Varying a minibinder against a Bacteroidota histidine kinase

The binder covered a largely acidic surface of its target, a histidine kinase from Bacteroidota. Aspartates and glutamates surrounded an isoleucine on one helix, beside polar loops and a second helix bearing tyrosines. The structures and binding effects described here, however plausible, were computed and not measured.

Target sequence: MKMHRDILVIEDDEDDRDILQEIFKDLGYKNKLVFFSDSTQALDYIRRPEIEPFIIISDINMPKLGGFELRNIILEEELLSDKDIPYIFISNAQDEYSLKQANQLSIQGYIHKGTDYNKYKEKIRNLVDYWKENINTFSSKRT

Starting binder, 71 residues: SLLKKKWFNKVVFNVHLFKKYKAAGDKNKEEIEIAKFRIKAYIKLLKKNFPDDEEVKALIKKQEKEVAENQ

Folding the sequences together gives this model.
């Protein structure tokens, strides 16, 4: 098993990507970060049979293919859903209504950005650390 | 450096957006939250990467005052 599987980040906004990149740089994980500004390219990437990311972190509001639509495709395509990749949404404060919709999509986390950089960074750290500890249990039925 | 100039400009731009949306009233709550987050994030990045730069220190002091005055 690859000790440091990739972390996929799907985020169309340059500011949000730049800030996330700096957060992950500060956190110091050994996992490779793969950024997609276009969710359809992210979908094509994960459809490749050799690609098994550690975790997917996705914005909800994106052009072309939104985060809810992308997650639904992943759940509906057997080859994608069989990969059992933890799927995390990130959101703004007004996305609490969207949380109810997200719960129907079998997500593994929901990060609310808030207004505090350090709290946002700590939420990301706690979630990634949790999944580093628990990924084998989550994916143990799939080989 | 280009990175310093980019983040410097991002702080100035987002403070402008914050003030614009605050003046327009409560209907822009999401936009205000986003601007506030980006202001704080870019200021933190500037402080971390350019801690002894006097131009950066002056910008941060000015922009933090502007945000506080328009809460």
């Amino acid at each position: 098993m690859k000790m440091h599987r990739d972390i996929l980040v799907i985020e169309d906004d340059e500011d949000d990507r730049d800030i996330l990149q700096e957060i992950f740089k500060d956190l110091g994980y050994k996992n490779k970060l793969v950024f997609f500004s276009d969710s359809t390219q992210a979908l094509d990437y994960i459809r490749r049979p050799e690609i098994e990311p550690f975790i997917i972190i996705s914005d909800i509001n994106m052009p072309k293919l939104g985060g809810f639509e992308l997650r639904n495709i992943i759940l509906e395509e057997e080859l994608l859903s069989d990969k059992d990749i933890p799927y995390i949404f990130i959101s703004n404060a007004q996305d609490e209504y969207s949380l109810k919709q997200a719960n129907q999509l079998s997500i593994q986390g929901y990060i609310h950005k808030g207004t505090d950089y350090n709290k946002y960074k700590e939420k990301i750290r706690n979630l990634v650390d949790y999944w580093k500890e628990n990924i084998n249990t989550f994916s143990s039925k799939r080989t | 450096s280009l990175l310093k100039k980019k983040w410097f400009n991002k702080v100035v731009f987002n403070v402008h957006l914050f003030k614009k949306y605050k003046a327009a009233g409560d209907k822009n709550k999401e936009e205000i939250e986003i601007a506030k987050f980006r202001i704080k994030a870019y200021i933190k990045l500037l402080k971390k990467n350019f801690p002894d730069d006097e131009e950066v220190k002056a910008l941060i002091k000015k922009q933090e005052k502007e945000v506080a005055e328009n809460q």

On the binder's first helix, K6 and K10 formed salt bridges with target acids, and W7 lay against target E22. On its second helix, R38 met a cluster of target aspartates, while F37, A41 and Y42 gathered around target I19. Each step made replacements in the incumbent, the best design so far. Residues below belong to the binder unless assigned to the target.

Step 1 combined W7K and R38Y and was strongly disfavored by the calculation. W7 had rested on target E22, and R38 had paired with target D13, D15 and D16. The variant could not be placed reliably. Removing a positive charge from that acidic cluster was a plausible cause, though the lost tryptophan may also have mattered.

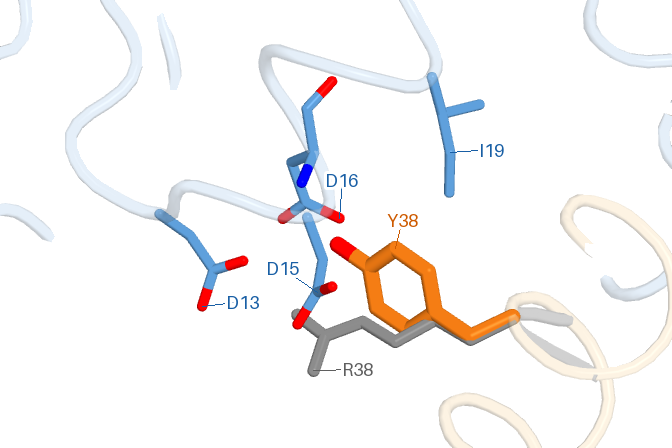
R38Y overlaid on the earlier pose, with the old side chain gray, the new one orange and target D13, D15, D16 and I19 blue. Dashes in these pictures mark polar contacts in a single prediction; the discussion ignores those that don't recur across predictions.

In step 2, K29L with L45K underperformed in silico. K29 had made no lasting target contact, whereas L45 had leaned on target E22. That cast suspicion on the loss of leucine packing, but no dependable pose emerged to confirm it.

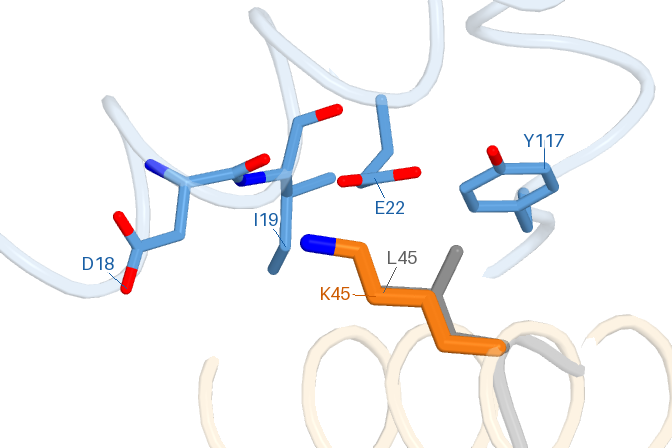
L45K overlaid on the earlier pose, near target D18, I19, E22 and Y117.

K6F and E30K, in step 3, were predicted to be highly deleterious. Phenylalanine could not reproduce the salt bridges from K6 to target E14 and D18, and E30K reversed a charge beside target N92. The binding geometry became uncertain, and the two effects could not be separated.

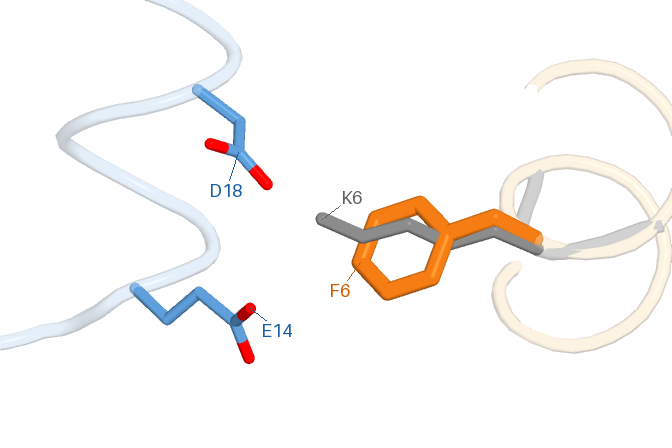
K6F overlaid on the earlier pose, beside target E14 and D18.

Step 4, E33S, was predicted to be neutral and was not kept. The glutamate had rested against target T115, which the shorter serine only grazed, so that contact seemed to contribute little.

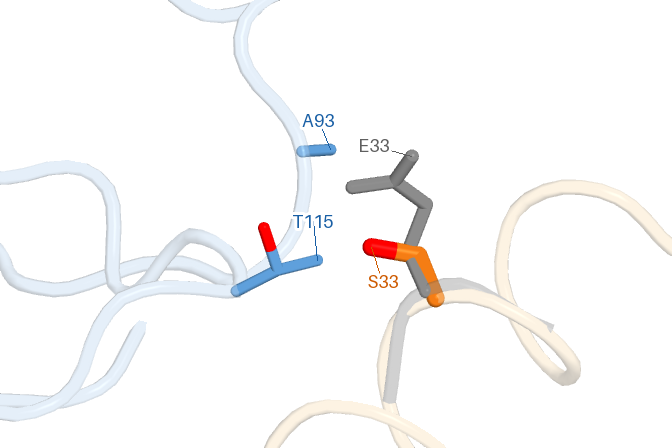
E33S with target A93 and T115.

The calculation disfavored K6N in step 5. Asparagine lacks the charge and reach with which lysine had engaged target E14 and D18, and the variant had no reliable pose. Those salt bridges apparently mattered, at least in the starting design.

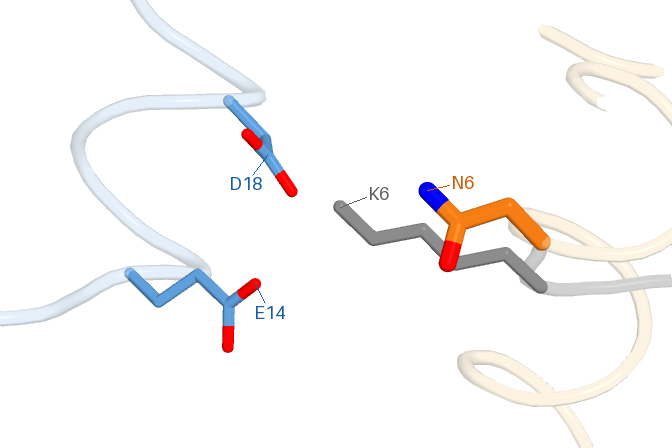
K6N with target E14 and D18.

Step 6 paired Y42F with K44T and outperformed the incumbent in silico by a wide margin, so both were carried forward. F42 gave up the tyrosine's hydrogen bond to target D15 but still lay against target D15 and I19, and added target D18. T44 stayed on target Y117 without the lysine's hydrogen bond to target N118. Elsewhere, K10 gained a salt bridge to target D18 and N14 a hydrogen bond to target D15, while the bridges from K6 to target E14 and from R38 to target D15 disappeared. Shedding the tyrosine hydroxyl may have let the helices settle better, but neither replacement was tested alone.

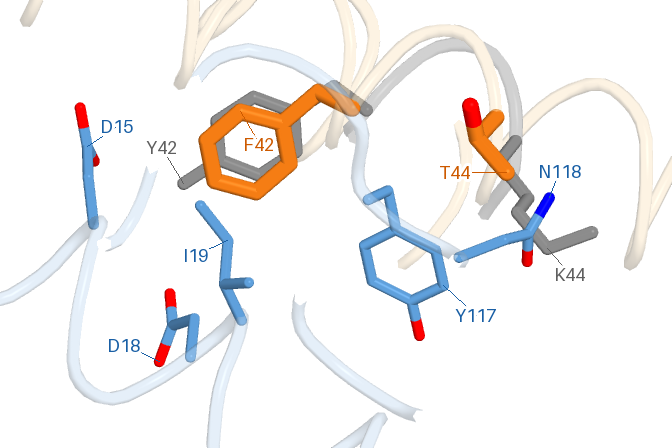
Y42F and K44T with target D15, D18, I19, Y117 and N118.

In step 7, R38K with L45K was heavily disfavored by the calculation. R38 had bridged target D13 and D16, and L45 had touched target E22 and Y117. No trustworthy pose remained. Lysine keeps arginine's charge but lacks its broad hydrogen-bonding head, and it is a poor substitute for nonpolar leucine, so either replacement could have hurt.

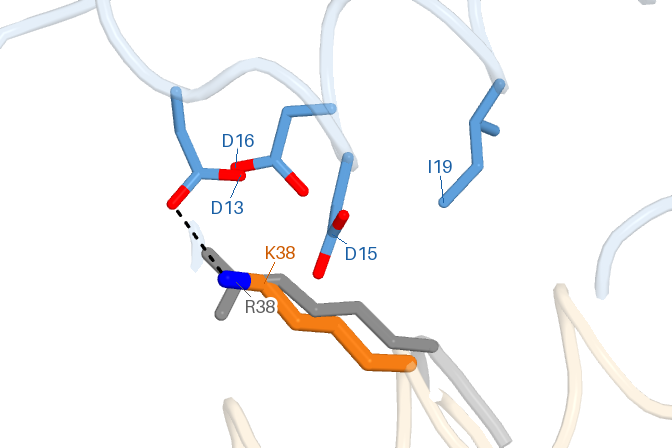
R38K with target D13, D15, D16 and I19.

Step 8, I34T with F42T, was predicted to be deleterious. T34 exchanged packing on target N92 for a hydrogen bond. T42 scarcely reached target I19, where the ring had covered target D15, D18 and I19, and K10 lost its bridge to target E14. The missing aromatic surface seemed the likelier cost.

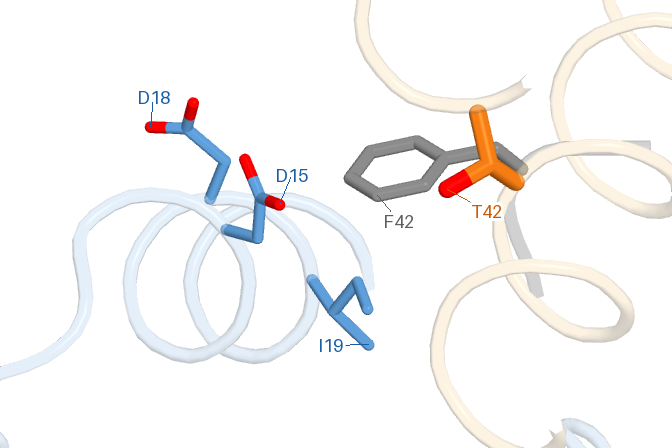
F42T with target D15, D18 and I19.

The calculation strongly favored F13K in step 9, and this variant became the incumbent. On the first helix, F13 had found no steady partner, whereas K13 formed a salt bridge with target D15. The gain belonged to this single replacement, probably because it brought a complementary charge to the acidic patch.

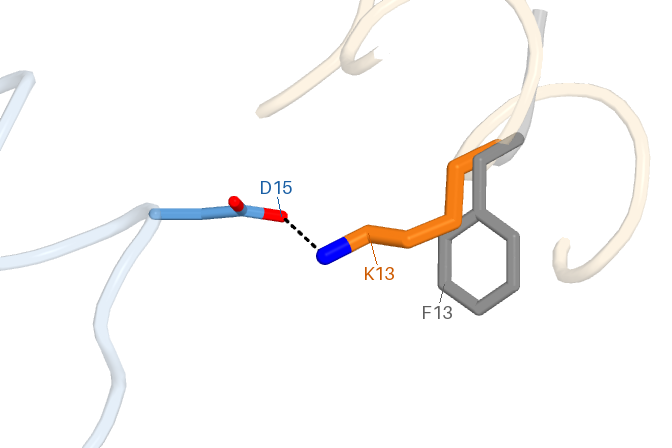
F13K with target D15.

Step 10 introduced I34S and K36Y, which were predicted to be beneficial and were both retained. S34 hydrogen-bonded to target N92, where isoleucine had only packed. Y36 settled against target T115, whereas K36 had lacked a consistent contact. Either the polar match or the added ring surface could have helped along these target loops.

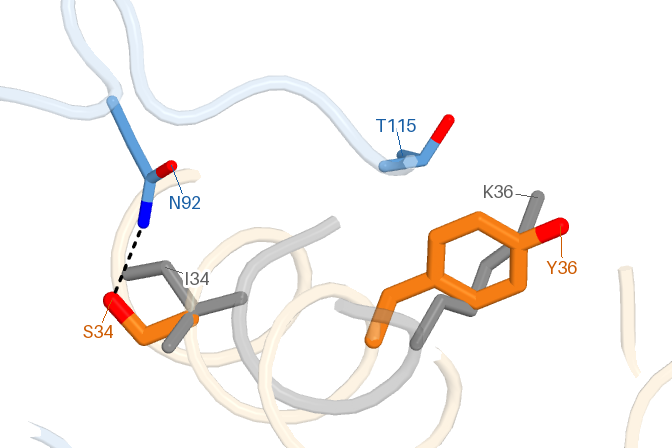
I34S and K36Y with target N92 and T115.

F37Y with K48Y underperformed in silico in step 11. Y37 kept the phenylalanine's contacts with target I19, K113 and Y120. Y48 removed a positive charge near target K121, but only brushed target D26, the lysine's salt-bridge partner. The lost bridge may have been responsible, as may a poorly accommodated hydroxyl at position 37.

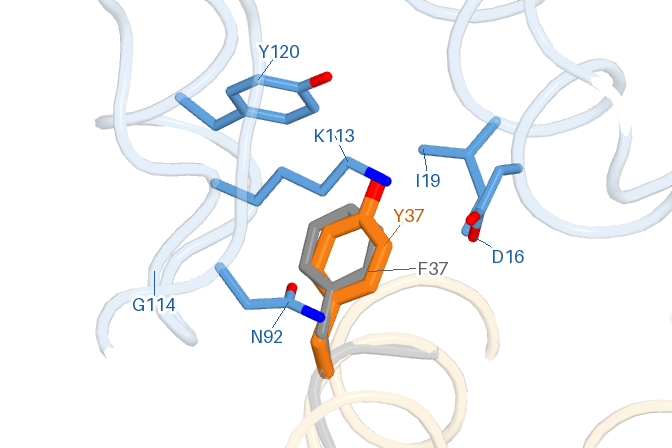
F37Y with nearby target residues, including I19, K113 and Y120.

In step 12, E30D and E33T made little difference in silico, and the incumbent stood. The shorter D30 lost the hydrogen bond to target N61 and most of that contact, while T33 sat more closely against target N92 than E33 had. These effects were perhaps minor or offsetting.

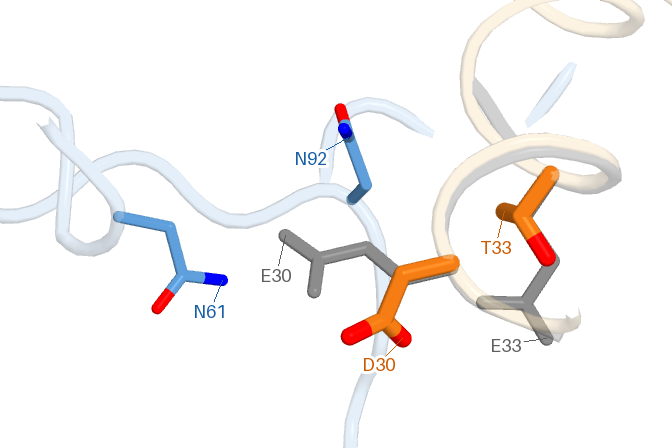
E30D and E33T with target N61 and N92.

Step 13, E33S with T44W, was neither favored nor disfavored by the calculation and was set aside. Position 33 still just skimmed target N92. W44 kept the threonine's contact with target Y117 and extended to target N118, suggesting room for bulk but little reward for it.

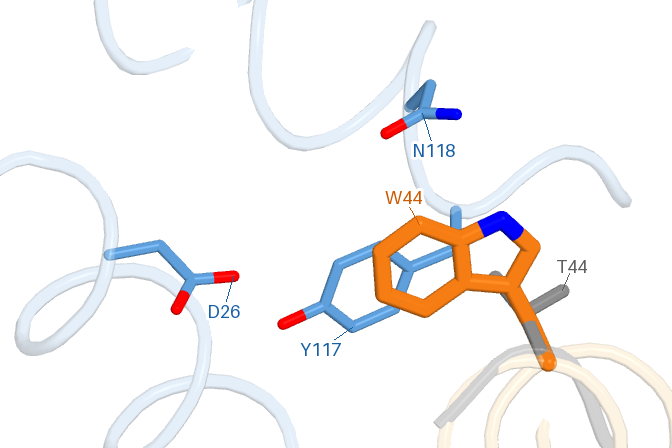
T44W with target D26, Y117 and N118.

A41S, in step 14, was predicted to be neutral, so alanine stayed. Both side chains nestled against target I19, and serine was presumably small enough to preserve the fit.

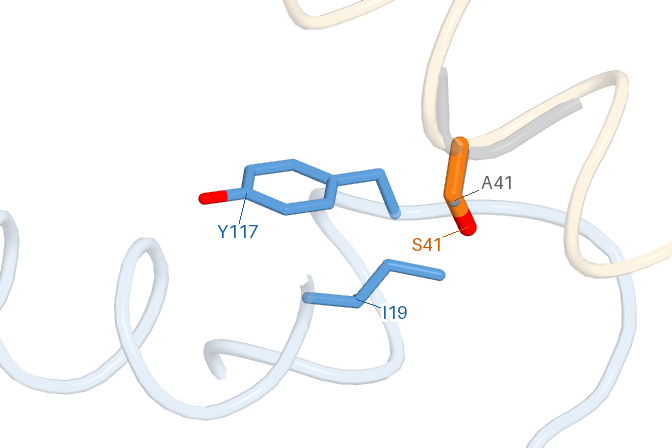
A41S with target I19 and Y117.

Step 15 joined F37W to R38N and greatly underperformed in silico. W37 retained the old ring's contacts and added a hydrogen bond to the backbone of target G114. N38 hydrogen-bonded to target D15 but gave up the salt bridges to target D13 and D16. Also lost were K10 packing on target D15, the S34 hydrogen bond to target N92 and K40 packing on target T115. The missing arginine was the likeliest cause, although the larger ring may have shifted the binder.

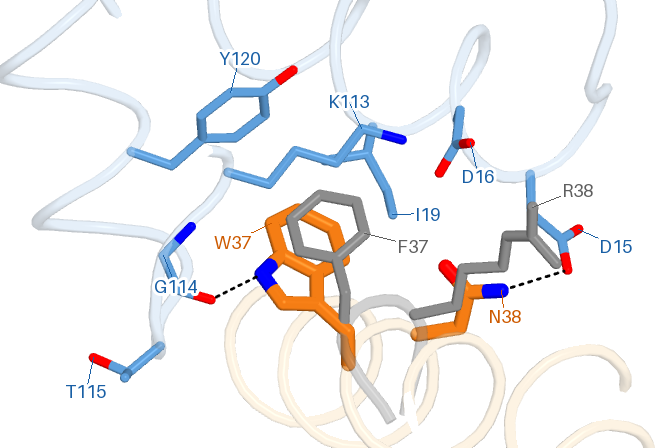
F37W and R38N with target residues including D15, D16, I19, G114 and Y120.

In step 16, K6S with S34L was predicted to be neutral and was not adopted. S6 lost the salt bridge to target D18, L34 traded the hydrogen bond to target N92 for packing, and R38 came away from target I19. Given the earlier K6N result, K6 may have become dispensable once K10 also engaged target D18, or L34 may have compensated.

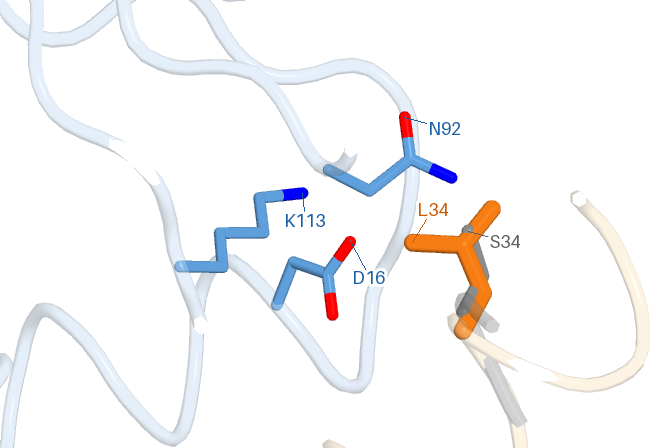
S34L with target D16, N92 and K113.

The calculation sharply disfavored step 17, K10E with F37K. K10 had paired with target D15 and D18, which glutamate would be expected to repel. F37K put a charge where a ring had fitted among target I19, K113 and Y120. Both were plausible liabilities, and the variant found no convincing placement.

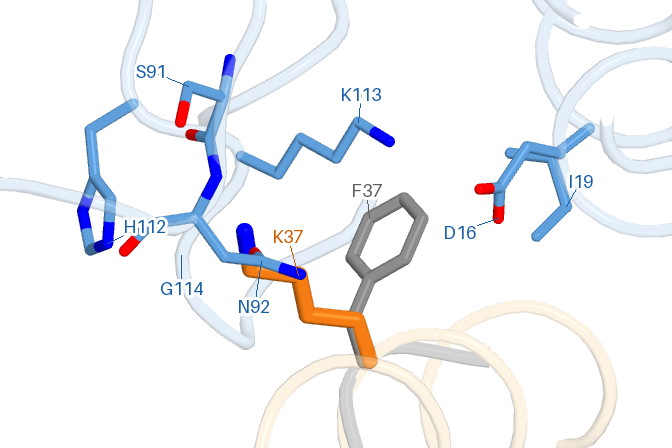
F37K overlaid on the earlier pose, near target residues including D16, I19 and K113.

Step 18, N14R with E30L, was predicted to be deleterious. R14 replaced a hydrogen bond to target D15 with salt bridges to target D13 and D15, but K13 lost its own bridge to target D15 and R38 its contact with target I19. L30 still touched target N61 without hydrogen-bonding to it. Since E30D had shed that bond in a neutral step, competition among neighboring positive charges was a reasonable suspect.

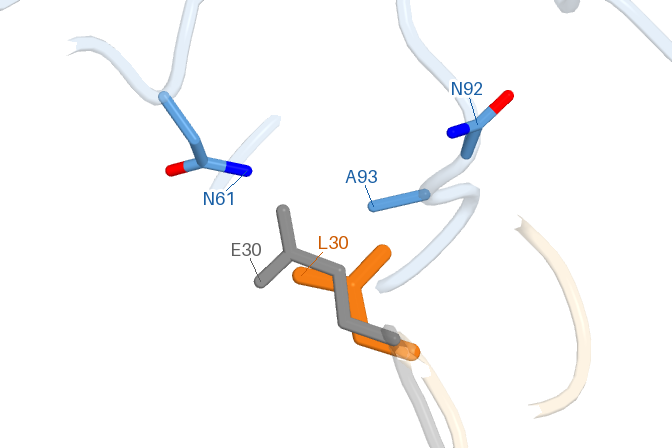
E30L with target N61, N92 and A93.

The best design overall was the incumbent from step 10, carrying F13K, I34S, K36Y, Y42F and K44T. It far outperformed the starting design in silico, and its interface was predicted with confidence.

Final binder: SLLKKKWFNKVVKNVHLFKKYKAAGDKNKEEIESAYFRIKAFITLLKKNFPDDEEVKALIKKQEKEVAENQ

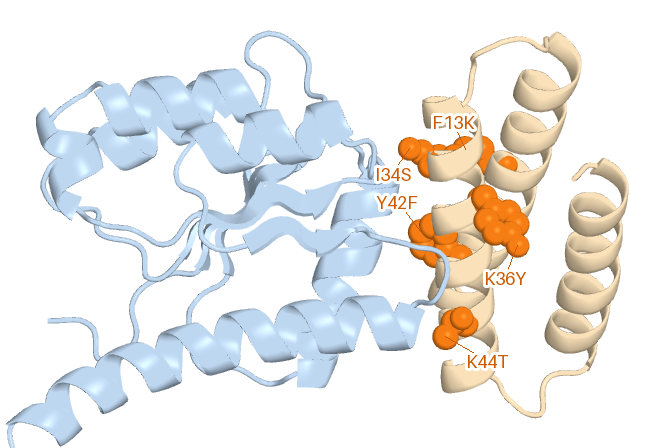
The whole final complex, with the target pale blue, the binder pale orange and side chains that differ from the start as orange spheres.

Against this target, the predictions favored a nonpolar center flanked by well-placed positive charges. The center comprised phenylalanines at 37 and 42 and a small residue at 41, all around target I19, with W7 and L45 against target E22. The charges were R38 toward target D13 and D16, K10 toward target D15 and D18, K13 toward target D15, and probably K48 toward target D26, while the value of K6 appeared to depend on context. S34 and Y36 together suited the target loops, though positions 33, 34 and 44 tolerated quite different side chains. Because most replacements came in pairs, many of these preferences remained inferences. The calculations argued against designs that gave up R38, put an acid at 10 or lysine at 37 or 45, removed the ring at 42, or crowded another positive charge in at 14.